Scientist: The target is a nucleic acid-binding protein from Cyanophyceae.

Target sequence: MTVICNATPLINFAAIARLDILPAIFERIIIPQAVYDETTGSGFPGTPFVLQAIASGWLQVRPVATIAPIIPVELDDGEREAIALAIEIAERRILLDEREARQIAQRLGLQVMGTLGILLLAKNNQTIPQVRPILDNTMNVAQYWVSAALYAQVLQLAGEDI

Starting minibinder: EEELEELKFLAKLMEEMSKTFNKLLEDLKPVLKFLKERGVGKEEVEKLEKLIEELKKLKKELMEKFIKIFFKIEQILIEEDEEEEEREKEKKQ

Computed backbone of the complex, before any changes:
């Protein structure tokens, strides 16, 4: 299965040194140029893992030729390019975490999954034994914010509620 | 609420299917290794190798068909959380 990925899901897993989860679920992940620039610039500690993923061949950088006018200019460059790339190459599945970007992608007919969905799927297919430790690491290390209610629902669904 | 509970049930079924495939593949490995080391049943070894590859393919195909369950589950969880957040903002206005 191939997916388009925005910066935030990539950053979350790279920051905690768990990019290995992504190729265990998705055979191929494609990122636009803006996402590559964002995740390999400005001293991001996860950059070596992103570069290694590209060298391994499961993470591919693909520039988008045209950003469709229907995609709002208010989205950041990575989000705009990821949605545009999904449309351009007819890839229906996209990894996005930001609220507005998710809503726009859904309105355009794309199937959207973020960090929480990736973790739930990873446990379901035995890629990881537990969601809680990895989710806690993304919140603490990658500064990924999750409401208390959403955190509890994710753990309940994973069978890890206490 | 009913839709989410149905999706949770399907996700549990998907998990059990994944475990079953993994167990079967792991159980077949030592059988294949034993037959190869003994050089016995050359035709049976070929059939078992083909079966293992067919099982891997079937597991992959089933997982790809069920993965959309998790796209939907996360969509519901996120939308419910966003709706709750919007209701709280409206109360402050």

Colleague: All structures and binding changes here are computed predictions, not measurements.

Scientist: The first candidate is E15L. In the binder's first helix, E15 rests against the target's N124. What's the predicted effect on binding?

Colleague: Neutral, so the starting design remains the template. Leucine keeps that contact and reaches the target's L157, but the binder sits differently, and the added hydrophobic contact brings no apparent benefit.

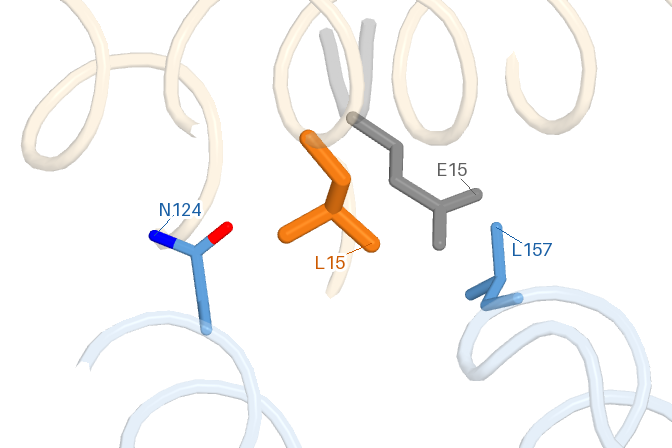
E15L near the target's N124 and L157, with the old binder laid onto the new pose, the old side chain gray, the new one orange and target residues blue. Each close-up shows one of several predicted models, with close polar atoms joined by dashes; the text follows the consensus of the predictions, so the two can differ.

Scientist: F70, in the binder's second helix, lies against the target's L120, L121 and N124. Would F70Y likely compromise the hold?

Colleague: Unlikely; the hold is predicted to tighten, and this becomes the template. Tyrosine keeps the same partners while contacts along the binder's first helix shift. Its hydroxyl may suit this border between leucines and a polar amide, though the contacts don't establish why.

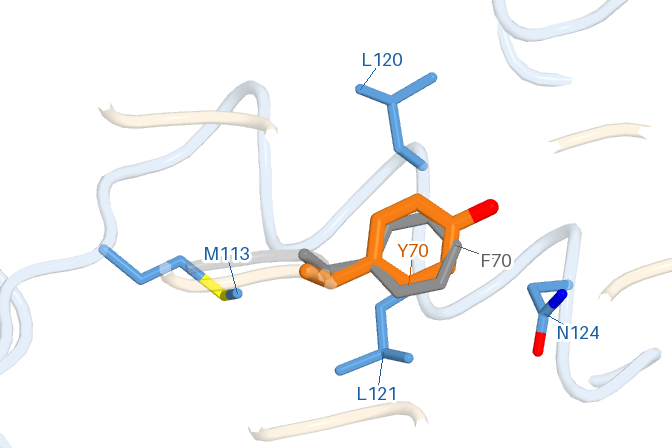
F70Y with the target's M113, L120, L121 and N124.

Scientist: The binder's M14 has a backbone hydrogen bond with the target's N124, and its L77 meets the target's L157. Would you keep M14N+L77Q or drop it?

Colleague: Drop it; predicted binding suffers badly. N14 hydrogen-bonds to the target's N124, but Q77 only grazes its Q153 and L157. Losing hydrophobic packing could be costly, though either mutation may be responsible.

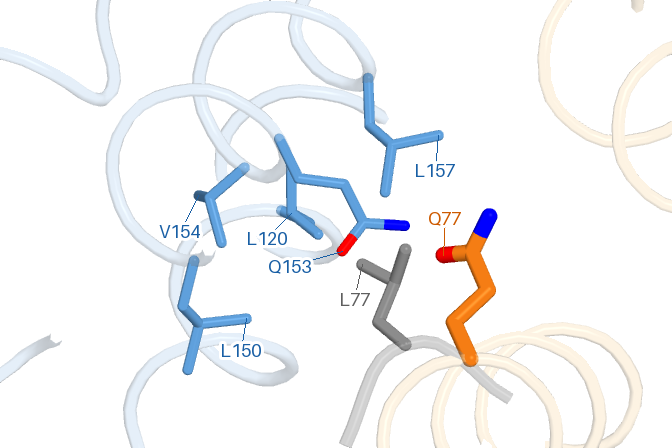
L77Q with the target's L150, Q153, V154 and L157.

Scientist: Suppose someone swaps in M14A+F66L, changing that methionine and a second-helix phenylalanine that skims the target's L121 and N124. Is that an upgrade?

Colleague: No, a predicted downgrade. L66 settles against both residues, but A14 has no lasting target contact. Both candidates replacing M14 fare worse, so it may matter, but neither isolates it.

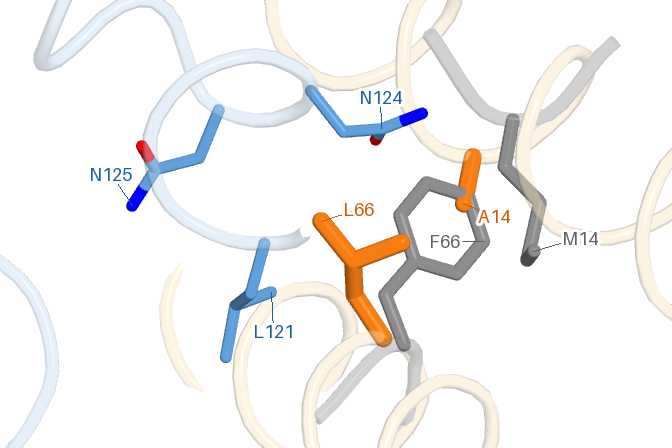
M14A+F66L with the target's L121, N124 and N125.

Scientist: The template's Y70 touches the target's L120, L121 and N124. Could Y70L boost predicted binding?

Colleague: No, it is predicted to reduce binding sharply. Leucine keeps the target's leucines but loses N124. Since phenylalanine and tyrosine both span that patch, an aromatic ring's reach probably matters more than hydrophobicity alone.

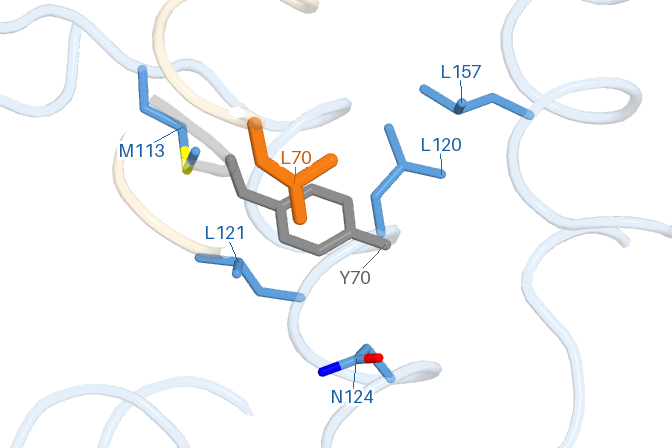
Y70L with the target's L120, L121 and N124.

Scientist: Late in the binder's second helix, E86 forms a salt bridge with the target's R99. How does E86T alter the interaction?

Colleague: It leaves the predicted interaction about the same, and the template stands. Threonine has no persistent target contact. The bridge seems dispensable, perhaps because the binder's E82 and E85 are also near that arginine.

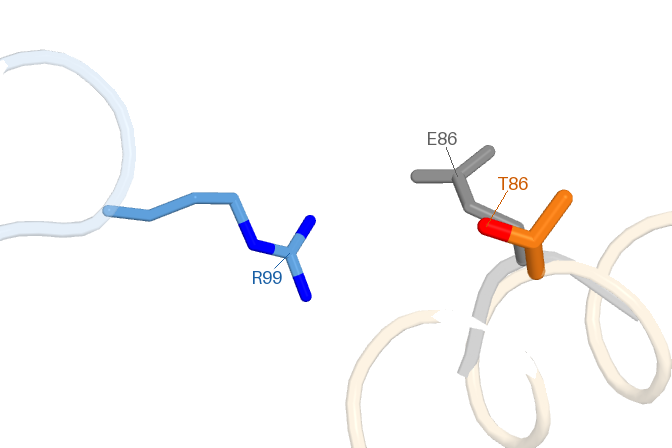
E86T with the target's R99.

Scientist: Back to the binder's L77, which leans on the target's L157. What does L77Y do to predicted binding?

Colleague: It's negative. Tyrosine spreads across the target's L150, Q153, V154 and L157, yet the wider contact doesn't pay. First-helix contacts rearrange too, so the bulky ring may disturb how the binder sits.

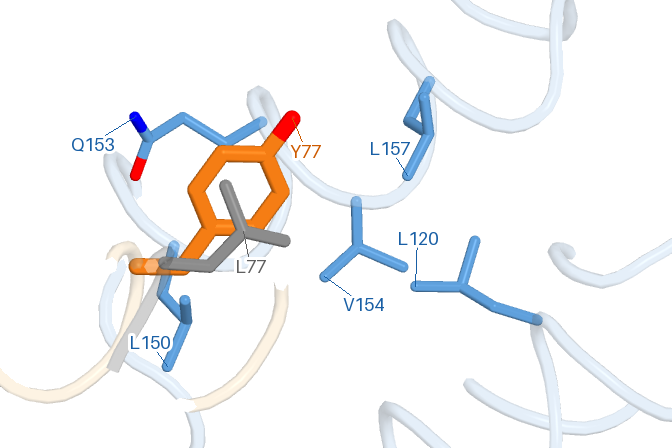
L77Y with the target's L150, Q153, V154 and L157.

Scientist: Near the binder's N-terminus, L4 brushes the target's Q153, Q156 and L157, while the binder's E86 pairs with the target's R99. Would L4S+E86M compromise the hold?

Colleague: Yes, the prediction is a much weaker hold. Neither new residue stays in touch with the target. Because E86T is tolerated, suspicion falls on losing the leucine, but methionine could behave differently from threonine.

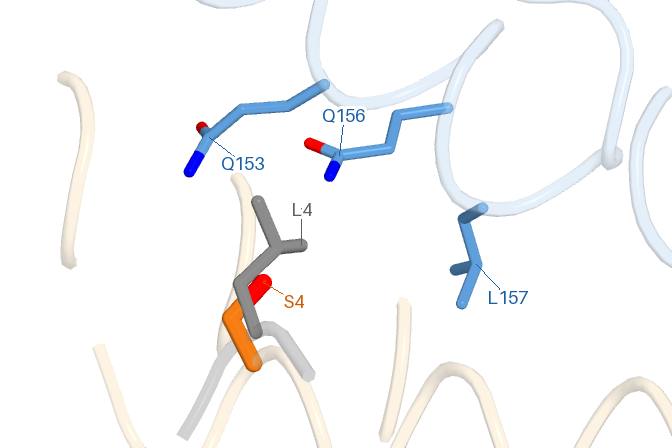
L4S with the target's Q153, Q156 and L157.

Scientist: The binder's Q75, in the second helix, sits against the target's Q106. Keep Q75A or drop it?

Colleague: Either way; predicted binding hardly shifts, so the template keeps glutamine. Alanine just grazes the target's R102 and Q106, suggesting the original polar contact contributes little.

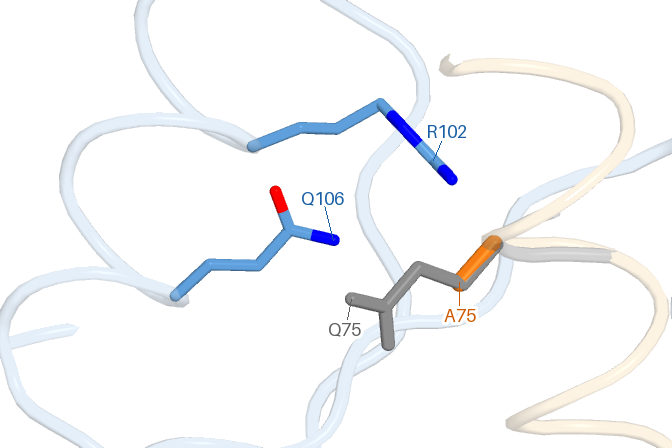
Q75A with the target's R102 and Q106.

Scientist: The binder's S18 hydrogen-bonds to the side chain and backbone of the target's N124. Its E74 bridges to the target's R102, lies along M113, G114 and G117, and hydrogen-bonds to both glycine backbones. Would S18A+E74D be an upgrade?

Colleague: No, a large predicted downgrade. Aspartate keeps the salt bridge and backbone bonds, with less packing against the target's G114. Alanine has no hydroxyl and loses the bonds to the target's N124. That seems the bigger loss, but this candidate can't separate them.

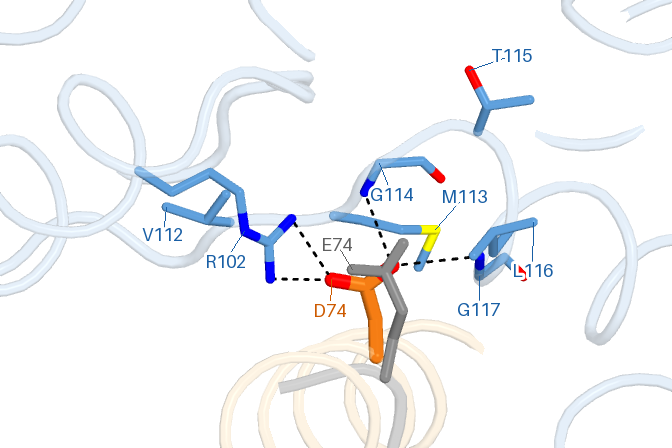
E74D with the target's R102, M113, G114 and G117.

Scientist: The binder's E85 also forms a salt bridge with the target's R99. Could E85K strengthen predicted binding?

Colleague: No, it is expected to weaken binding greatly. Lysine loses the bridge and lies against the target's W145. Reversing a charge beside an arginine probably costs more than simply removing one, as E86T does next door.

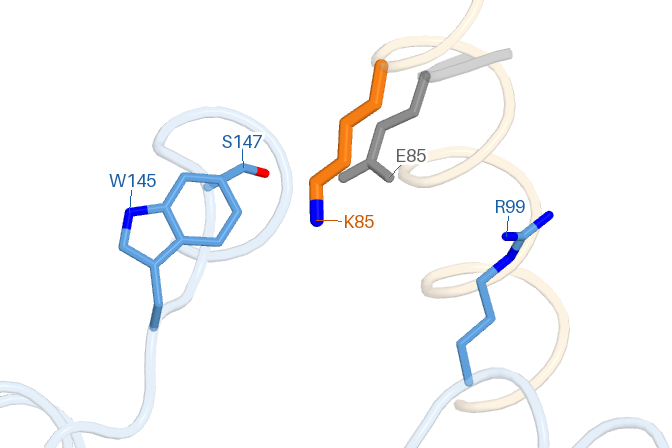
E85K with the target's R99, W145 and S147.

Scientist: The binder's E15 now touches the target's K123 and N124, while its E84, in the second helix, has no regular partner. How does E15R+E84R alter the interaction?

Colleague: The predicted interaction is enhanced, and both mutations join F70Y in the template. R15 keeps those contacts, reaches the target's A158, hydrogen-bonds to the backbone of L157 and has a backbone bond with N124. R84 meets the target's A149, and the binder's Y70 now hydrogen-bonds to N124. Arginine's reach may outweigh repulsion from the target's K123, but neither mutation can be credited alone.

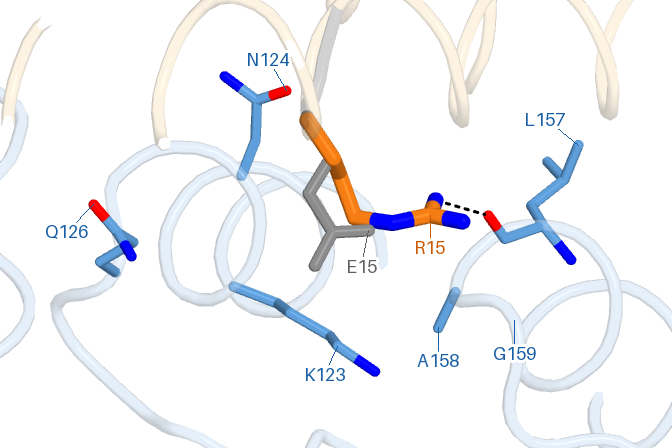
E15R with the target's K123, N124, L157 and A158.

Scientist: In the binder's first helix, K8 runs alongside the target's Q156 and L157. What's the predicted effect of K8I?

Colleague: Negative. Isoleucine loses both and only skims the target's N124, while the binder's R15 leaves K123. A long, flexible side chain probably fits this spot better than a short, branched one.

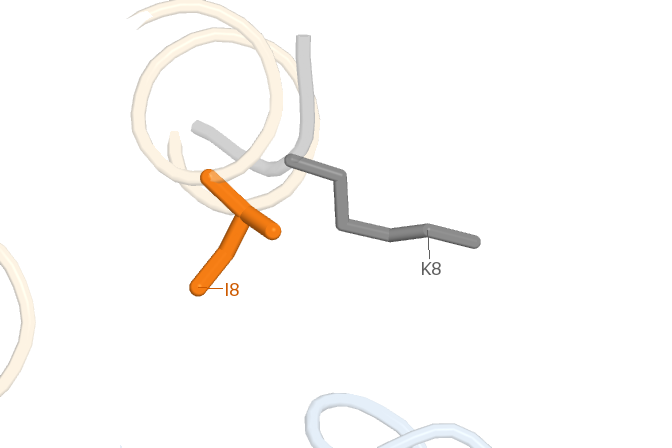
K8I with the old binder laid onto the new pose and no target residue close enough to draw.

Scientist: The binder's E74 still engages the target's R102 and glycine backbones, and its E80 lightly touches the target's Q153. Would E74D+E80H compromise the hold?

Colleague: Unlikely; the modelled hold stays about the same, and the template stands. Aspartate again preserves the bridge and backbone bonds, while histidine finds no stable partner. That points toward S18A as the earlier problem, although the template and accompanying mutation differ.

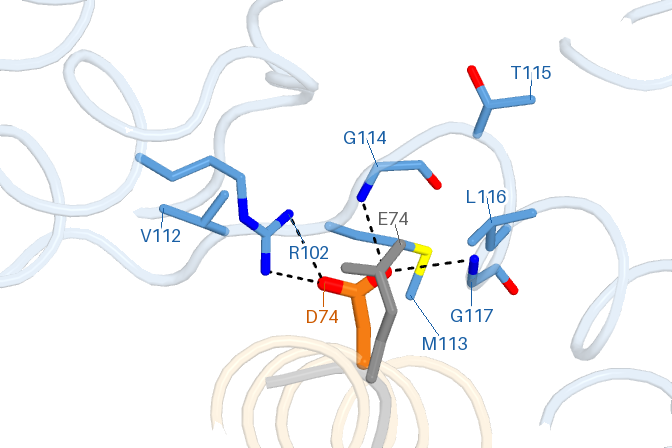
E74D with the target's R102, M113, G114 and G117.

Scientist: At that same glutamate, with the same partners, would you keep or drop E74R?

Colleague: Drop it; predicted binding suffers severely, and the binder has no reliable placement. The target's G117 sits at the start of a helix, where exposed backbone NH groups welcome a carboxylate. Arginine presumably can't accept those hydrogen bonds and would repel the target's R102.

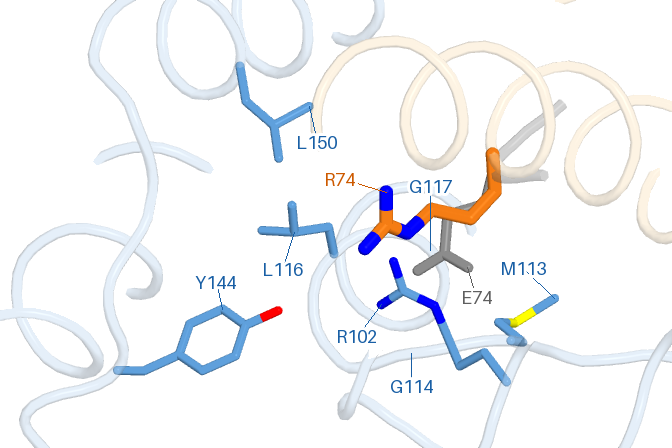
E74R with the target's R102, M113, G114 and G117.

Scientist: The binder's M63, in the second helix, has only glancing contact with the target's N124 and N125. Would M63F be an upgrade?

Colleague: No, a predicted downgrade. Phenylalanine presses against the target's N125, but the binder's L4 loses the target's Q153, and its K8 loses Q156. The rigid ring may shift the binder at the first helix's expense.

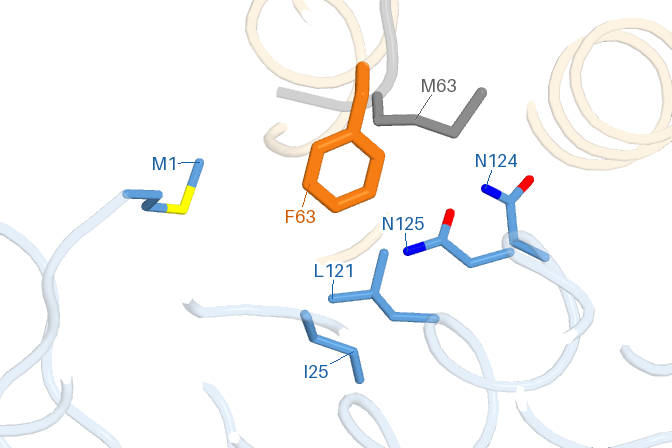
M63F with the target's L121, N124 and N125.

Scientist: Which design comes out best overall?

Colleague: The one carrying E15R+F70Y+E84R, predicted to bind better than the starting design, with a confidently modelled interface.

Final sequence: EEELEELKFLAKLMREMSKTFNKLLEDLKPVLKFLKERGVGKEEVEKLEKLIEELKKLKKELMEKFIKIYFKIEQILIEEDEEREEREKEKKQ

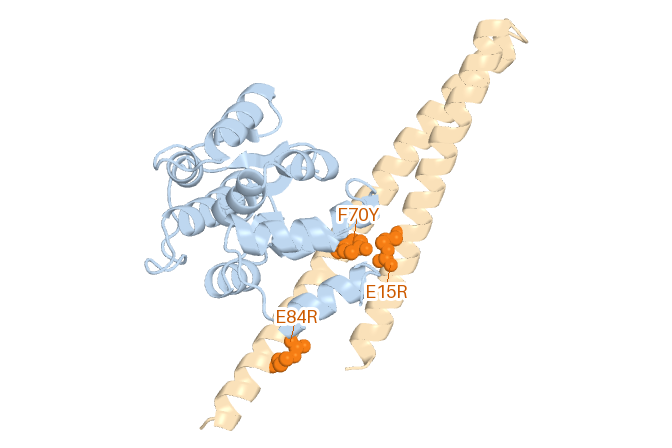
The final complex, with the target pale blue, the binder pale orange and the side chains at E15R, F70Y and E84R as orange spheres.

Scientist: So what does this target want from a binder?

Colleague: The predictions favor an acid at binder position 74, facing the target's R102 and glycine backbones; aspartate appears acceptable alongside E80H. They favor an aromatic at 70, preferably tyrosine, across the target's L120, L121 and N124. Around the target's L157, they favor leucine at 77, lysine at 8 and probably leucine at 4. Arginines at 15 and 84 help as a pair, and serine at 18 looks worth keeping for the target's N124.

The binder's I67 and F71 also pack against the target, and D81 and E82 add polar contacts, but these are untested. Positions 75 and 86 seem forgiving. The predictions argue against positive charge at 74 or 85, near the target's arginines, and against bulky rings at 63 or 77, even where they add contact.